# Shaping a minibinder against a mussel cystatin-domain protein

Target, a cystatin domain-containing protein from Dreissena polymorpha: MAAISCKILALTALVTMVQASSLSSFTLGGKEPMDSNDLEVDEIANFAANDIGSEYSVESVLKAQKQLVNGINYFLTIRISKSESIQARTCDVLVFNPPGTESYSLTSFSCY

Starting binder, 83 residues: MEELEMEILEQAEEILRVNEEFERAKEQVQRAREEAKKNNSKEQRRRVRQAEHEAARLAIQFMEAMKTLPLLEIQLMMMMMNQ

The binder's two helices, joined by a loop, lie along the target's N-terminal helical region and reach an acidic stretch around Asp38 and Glu40, plus the strands and loops around Ile72 and Asn97. All structures and binding outcomes here are computed by a model, not measured.

Each candidate makes replacements in the template, the best binder so far. The residues these positions contact are always the target's.

## 1. Binder positions 9, 22 and 33

In the first helix, Leu9 rests on target Leu11, Phe22 lies against Ser22 and Phe26, and Arg33 pairs with Glu32. Is predicted binding better or worse after changing leucine 9 to isoleucine, phenylalanine 22 to methionine and arginine 33 to lysine?

Result: Neither; it looks about equal, and the template stays. Ile9 adds target Lys7 and Ile8, while Met22 only grazes Ser22 and Lys33 loses the salt bridge. Gains and losses may cancel.

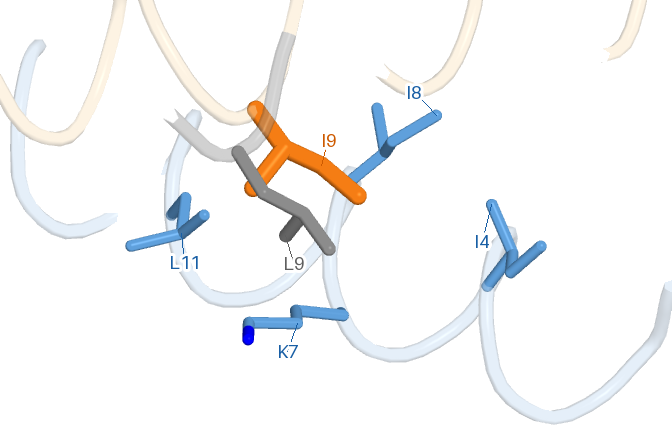
Leucine 9 to isoleucine, with the old side chain gray, the new one orange, and target Ile4, Lys7, Ile8 and Leu11 blue. Throughout, dashed lines are the polar contacts of just the one model drawn; the description keeps to bonds found in a majority of the models.

## 2. Binder position 36

Ala36, late in the first helix, has no lasting contact. Does changing alanine 36 to lysine strengthen predicted binding?

Result: Yes, greatly, and this becomes the template. Lys36 forms salt bridges with target Asp38 and Glu40. Its long, positive side chain probably earns the gain by reaching acids that alanine cannot.

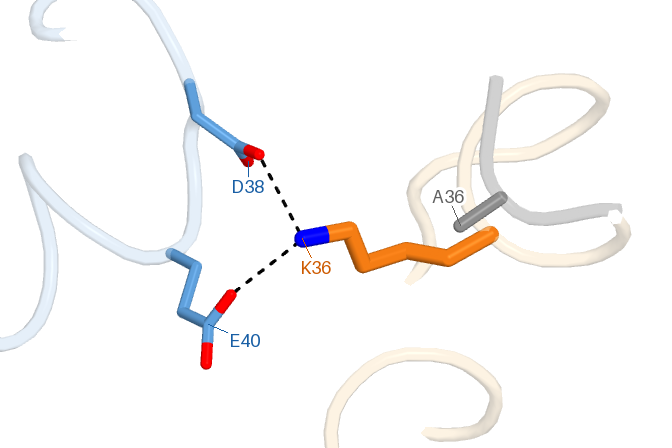
Alanine 36 to lysine, with target Asp38 and Glu40.

## 3. Binder position 8

Ile8, in the first helix, sits against the target's own Ile8. How would changing isoleucine 8 to valine affect predicted engagement?

Result: It is essentially unchanged, and the template stays. Valine keeps the same hydrophobic contact, so the extra carbon seems dispensable.

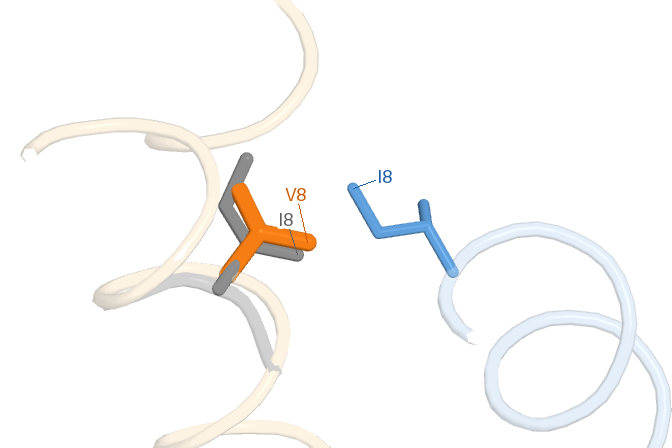
Isoleucine 8 to valine, with target Ile8.

## 4. Binder positions 45, 49 and 66

In the second helix, Arg45 lies on target Leu39 and Glu40 and pairs with Glu43. Arg49 pairs with Glu43 and Glu102, touches Ile72 and hydrogen-bonds to Tyr104. Met66 meets Val15 and Gln19. Is predicted binding better or worse after changing arginine 45 to isoleucine, arginine 49 to glutamine and methionine 66 to leucine?

Result: Better, and all three carry forward. Ile45 keeps Leu39 and Glu40, Gln49 keeps Ile72 and hydrogen-bonds to both Tyr74 and Tyr104, and Leu66 keeps Gln19. Binder Arg46 takes over target Glu43. A neutral amide may suit the tyrosines, though no replacement can be credited alone.

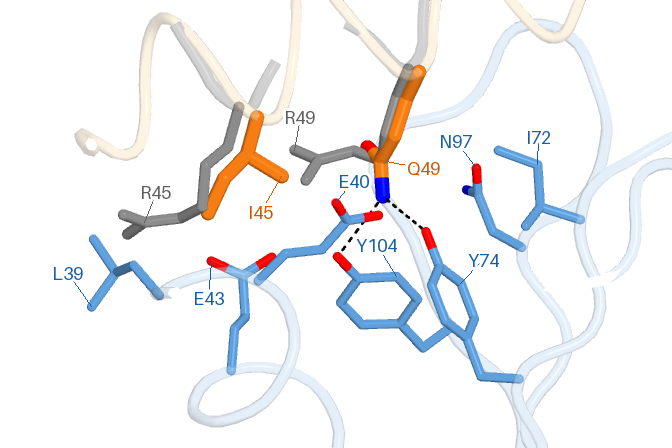
Arginine 49 to glutamine and arginine 45 to isoleucine, with target Leu39, Glu40, Glu43, Ile72, Tyr74 and Tyr104.

## 5. Binder positions 15, 40 and 71

First-helix Ile15 touches target Val15, loop residue Asn40 rests on Leu39 and hydrogen-bonds to its backbone, and second-helix Leu71 has no steady partner. Does changing isoleucine 15 to valine, asparagine 40 to glutamine and leucine 71 to arginine strengthen predicted binding?

Result: No, it stays about the same, and the template is kept. Val15 and Gln40 reproduce the old contacts, and Arg71 finds none.

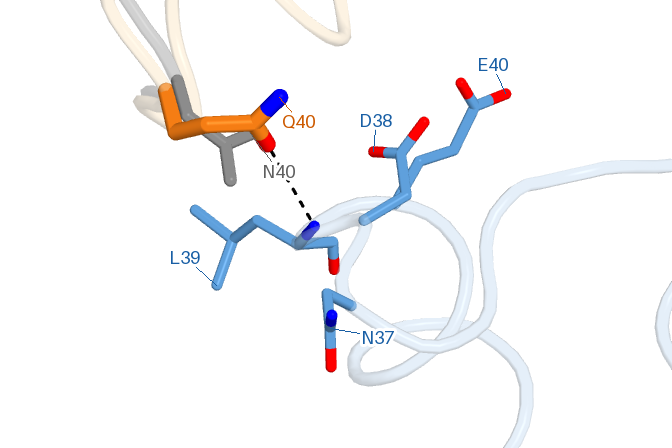
Asparagine 40 to glutamine, with target Asn37, Asp38, Leu39 and Glu40.

## 6. Binder positions 12, 40 and 62

First-helix Ala12 touches target Leu11, Asn40 holds Leu39 from the loop, and second-helix Phe62 covers Val18, Gln19, Ser22 and Leu23. How would changing alanine 12 to isoleucine, asparagine 40 to glutamine and phenylalanine 62 to leucine affect predicted engagement?

Result: It strengthens, giving a new template. Ile12 spreads across Leu11, Thr12 and Val15, Leu62 keeps Gln19 and Leu23, and binder Phe22 gains target Leu23. Gln40 again preserves its contacts, so a better fit along the target helix is the likelier cause.

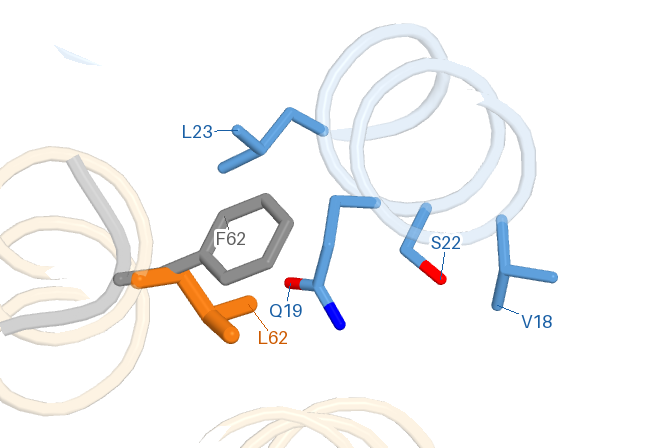
Phenylalanine 62 to leucine, with target Val18, Gln19, Ser22 and Leu23.

## 7. Binder position 14

Glu14, in the first helix, makes no steady contact. Is predicted binding better or worse after changing glutamate 14 to lysine?

Result: Neither, so the template stays. Lys14 also has no partner, which probably explains why reversing the charge matters so little.

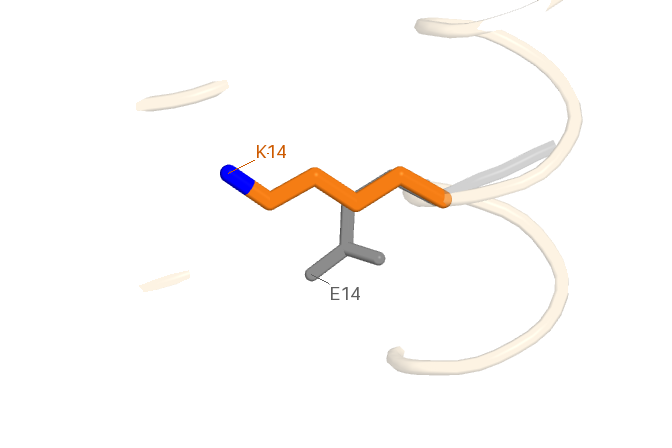
Glutamate 14 to lysine, with no target residue close enough to draw.

## 8. Binder positions 19, 40 and 45

First-helix Asn19 hydrogen-bonds to target Ser22, Gln40 holds Leu39 from the loop, and second-helix Ile45 lies on Leu39 and Glu40. Does changing asparagine 19 to glycine, glutamine 40 to lysine and isoleucine 45 to phenylalanine strengthen predicted binding?

Result: No, it is about level, and the template stays. Gly19 and Lys40 make only glancing contacts, and Phe45 keeps just Glu40. Binder Lys26 adds a hydrogen bond to target Ser22, perhaps compensating.

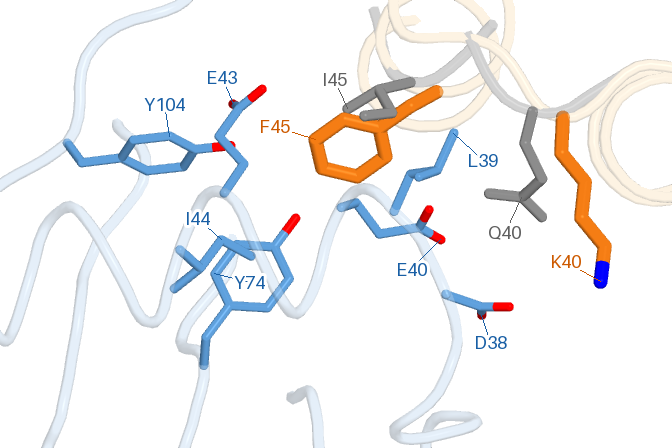
Isoleucine 45 to phenylalanine and glutamine 40 to lysine, with target Asp38, Leu39, Glu40 and Glu43.

## 9. Binder positions 19, 49 and 56

Asn19 bonds to target Ser22. In the second helix, Gln49 touches Ile72 and bonds to Tyr74 and Tyr104, while Ala56 grazes Phe26, Leu28 and Val69. How would changing asparagine 19 to aspartate, glutamine 49 to arginine and alanine 56 to serine affect predicted engagement?

Result: It weakens, and the template stays. Asp19 keeps its bond, and Ser56 remains marginal. Arg49 pairs with Glu43 but drops Tyr74, while binder Arg46 loses Glu43. The arginines may compete for that acid.

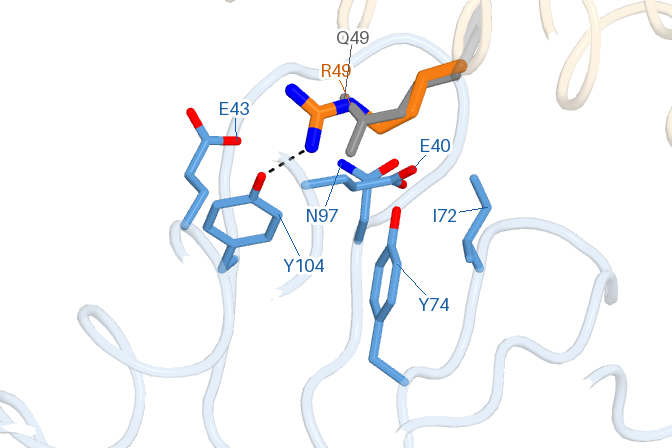
Glutamine 49 to arginine, with target Glu43, Ile72, Tyr74 and Tyr104.

## 10. Binder positions 22, 41 and 49

First-helix Phe22 lies on target Ser22, Leu23 and Phe26, loop residue Ser41 brushes Leu39, and Gln49 bonds to Tyr74 and Tyr104. Is predicted binding better or worse after changing phenylalanine 22 to leucine, serine 41 to threonine and glutamine 49 to arginine?

Result: Far worse, so the template stays. Leu22 only skims Leu23, and Thr41 changes little. Arg49 again drops Tyr74 and takes Glu43 from binder Arg46. Disturbing two separate patches may explain the size of the loss.

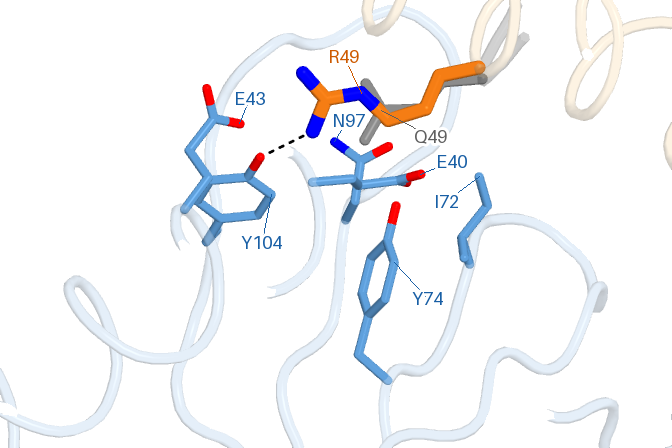
Glutamine 49 to arginine, with target Glu40, Glu43, Ile72, Tyr74 and Tyr104.

## 11. Binder positions 22, 42 and 56

Phe22 covers target Ser22, Leu23 and Phe26. In the second helix, Lys42 brushes Leu39 and Glu43, and Ala56 grazes Phe26, Leu28 and Val69. Does changing phenylalanine 22 to leucine, lysine 42 to methionine and alanine 56 to valine strengthen predicted binding?

Result: No, it gets weaker, and the template stays. Met42 settles against Glu43 and Val56 against Phe26, Leu28 and Leu68, but Leu22 again loses most of its contact. Leucine is a suspect, although methionine there was tolerated in the first candidate.

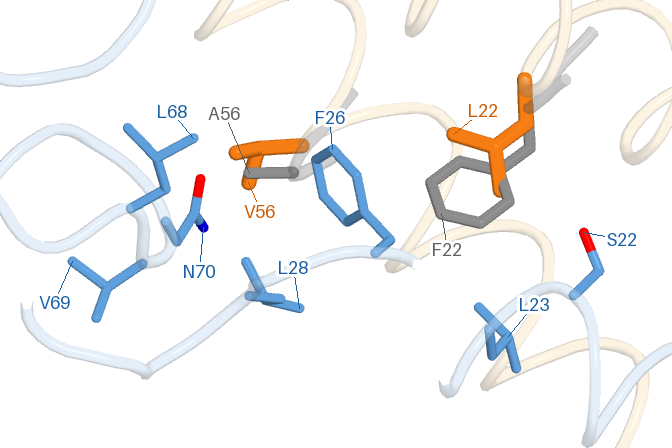
Alanine 56 to valine and phenylalanine 22 to leucine, with target Ser22, Leu23, Phe26, Leu28 and Leu68.

## 12. Binder positions 40, 49 and 53

Gln40 holds target Leu39, and Gln49 bonds to Tyr74 and Tyr104. Second-helix His53 nestles against Gly71, Ile72 and Pro99, hydrogen-bonding to Asn97 and the Gly100 backbone. How would changing glutamine 40 to histidine, glutamine 49 to tyrosine and histidine 53 to leucine affect predicted engagement?

Result: It weakens sharply, and the template stays. His40 still touches Leu39, Tyr49 shifts onto Leu68, Gly71 and Ile72, and Leu53 merely brushes Leu68. All three positions lose their hydrogen bonds, a likely cause.

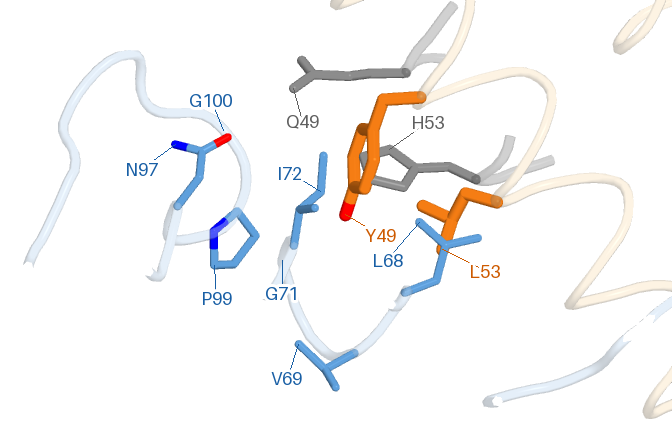
Glutamine 49 to tyrosine and histidine 53 to leucine, with target Leu68, Gly71, Ile72, Asn97, Pro99 and Gly100.

## 13. Binder positions 19, 70 and 73

Asn19 bonds to target Ser22. In the second helix, Pro70 has no steady partner and Glu73 lies against Leu9. Is predicted binding better or worse after changing asparagine 19 to glycine, proline 70 to arginine and glutamate 73 to alanine?

Result: Better, and all three enter the template. Binder Lys26 again picks up target Ser22, but the new residues hardly meet the target, so contacts do not explain the gain. Removing proline may steady the helix, and alanine may suit the neighborhood of Leu9 better than a charge.

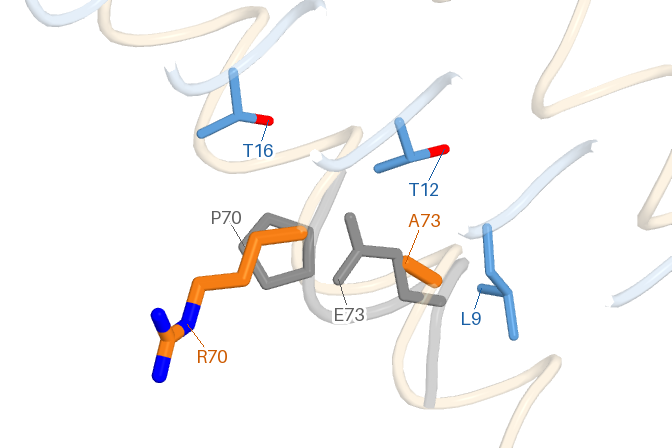
Glutamate 73 to alanine and proline 70 to arginine, with target Leu9, Thr12 and Thr16.

## 14. Binder positions 45, 53 and 80

Along the second helix, Ile45 lies on target Leu39 and Glu40, His53 bonds to Asn97 beside Gly71, Ile72 and Pro99, and Met80 touches Ser5 and Leu9. Does changing isoleucine 45 to glutamine, histidine 53 to valine and methionine 80 to glutamine strengthen predicted binding?

Result: No, it gets weaker, and the template stays. Gln45 bonds to Glu43 and the Glu40 backbone, and Gln80 to Ser5, but they give up Leu39 and Leu9. Val53 loses Asn97. The new hydrogen bonds apparently cannot repay these losses.

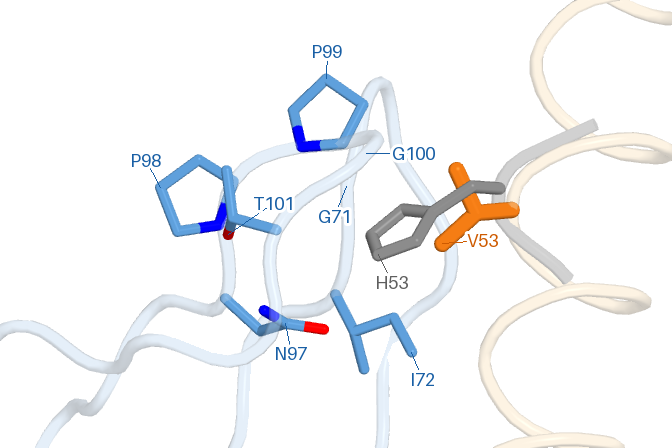
Histidine 53 to valine, with target Gly71, Ile72, Asn97 and Pro99.

## 15. Binder positions 15, 55 and 76

First-helix Ile15 now touches target Gln19. In the second helix, Ala55 meets Phe26, and Leu76 rests on Ser5 and Leu9. How would changing isoleucine 15 to phenylalanine, alanine 55 to tyrosine and leucine 76 to glutamine affect predicted engagement?

Result: It weakens, and the template stays. Phe15 adds Val15 and Tyr55 adds Leu68, but Gln76 only skims the target helix. Binder Lys26 loses target Ser22 and Phe26, possibly crowded out by the tyrosine.

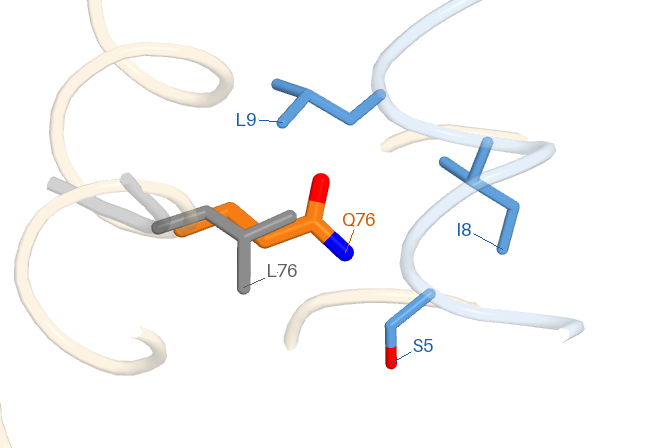
Leucine 76 to glutamine, with target Ser5, Ile8 and Leu9.

## 16. Binder position 15

Ile15 sits against target Gln19. Is predicted binding better or worse after changing only isoleucine 15 to phenylalanine?

Result: Worse, so the template stays. Phe15 touches Val15, Thr16 and Gln19, while binder Leu66 loses target Gln19. Since valine was tolerated earlier, the ring is probably too bulky, despite its wider contact.

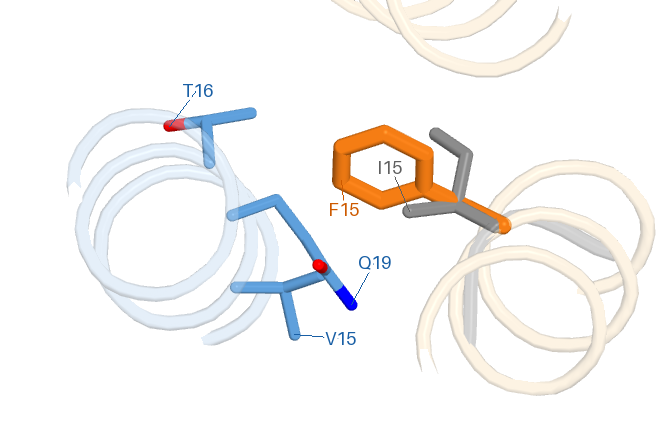
Isoleucine 15 to phenylalanine, with target Val15, Thr16 and Gln19.

## 17. Binder positions 63, 69 and 73

In the second helix, Met63 lies on target Leu23 and Leu28, Leu69 meets Thr12, and Ala73 grazes Leu9 and Thr12. Does changing methionine 63 to tyrosine, leucine 69 to valine and alanine 73 to proline strengthen predicted binding?

Result: No, it gets weaker, and the template stays. Tyr63 and Val69 keep only faint contacts. Pro73 touches Thr12 but may distort the helix, adding to the cost of looser packing.

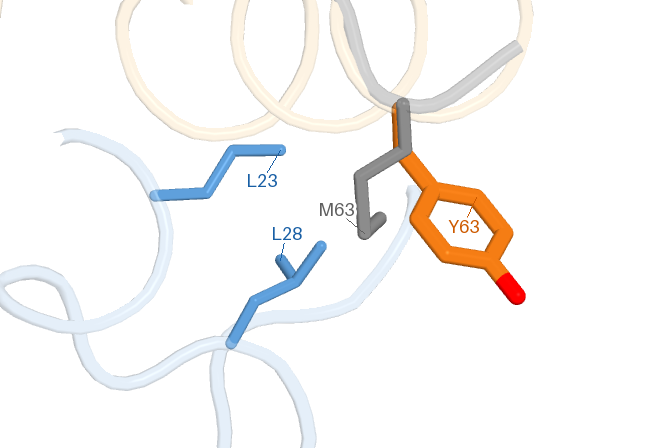
Methionine 63 to tyrosine, with target Leu23 and Leu28.

## 18. Binder position 5

Glu5, early in the first helix, hydrogen-bonds to target Ser5 and touches Ile8. How would changing glutamate 5 to aspartate affect predicted engagement?

Result: It is about unchanged, and the template stays. The shorter acid keeps both contacts, so either length seems to serve.

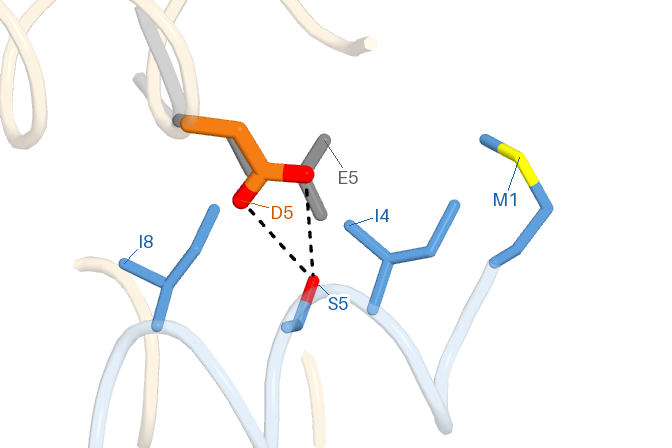
Glutamate 5 to aspartate, with target Met1, Ile4, Ser5 and Ile8.

## What does this target want from a binder?

Candidate 13 is the best overall, with a confidently modelled interface and far better predicted binding than the start. It accumulates the replacements of candidates 2, 4, 6 and 13.

Final binder: MEELEMEILEQIEEILRVGEEFERAKEQVQRAREEKKKNQSKEQIRRVQQAEHEAARLAIQLMEALKTLRLLAIQLMMMMMNQ

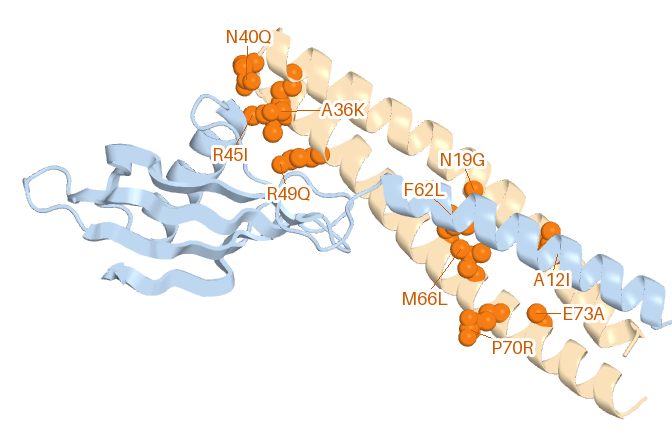
The final complex, with the target pale blue, the binder pale orange, and side chains that differ from the start as orange spheres.

The predictions favor, most clearly, a lysine at binder position 36 facing target Asp38 and Glu40, with binder Arg46 left to pair with target Glu43 and Glu102. Nearby they favor hydrogen-bonding side chains: glutamine at 49 for target Tyr74 and Tyr104, and histidine at 53 for target Asn97.

Along the target's helical region, they favor medium-sized hydrophobic residues at binder positions 12, 15, 62, 63, 69, 76 and 80, with Phe22 and Lys26 meeting target Phe26. Binder positions 5, 8 and 14 tolerate the replacements tried.

The predictions disfavor phenylalanine at binder position 15. Less certainly, because these came with other replacements, they disfavor leucine at 22, arginine or tyrosine at 49, aliphatic residues at 53, glutamine against target Leu9, and proline at 70 or 73.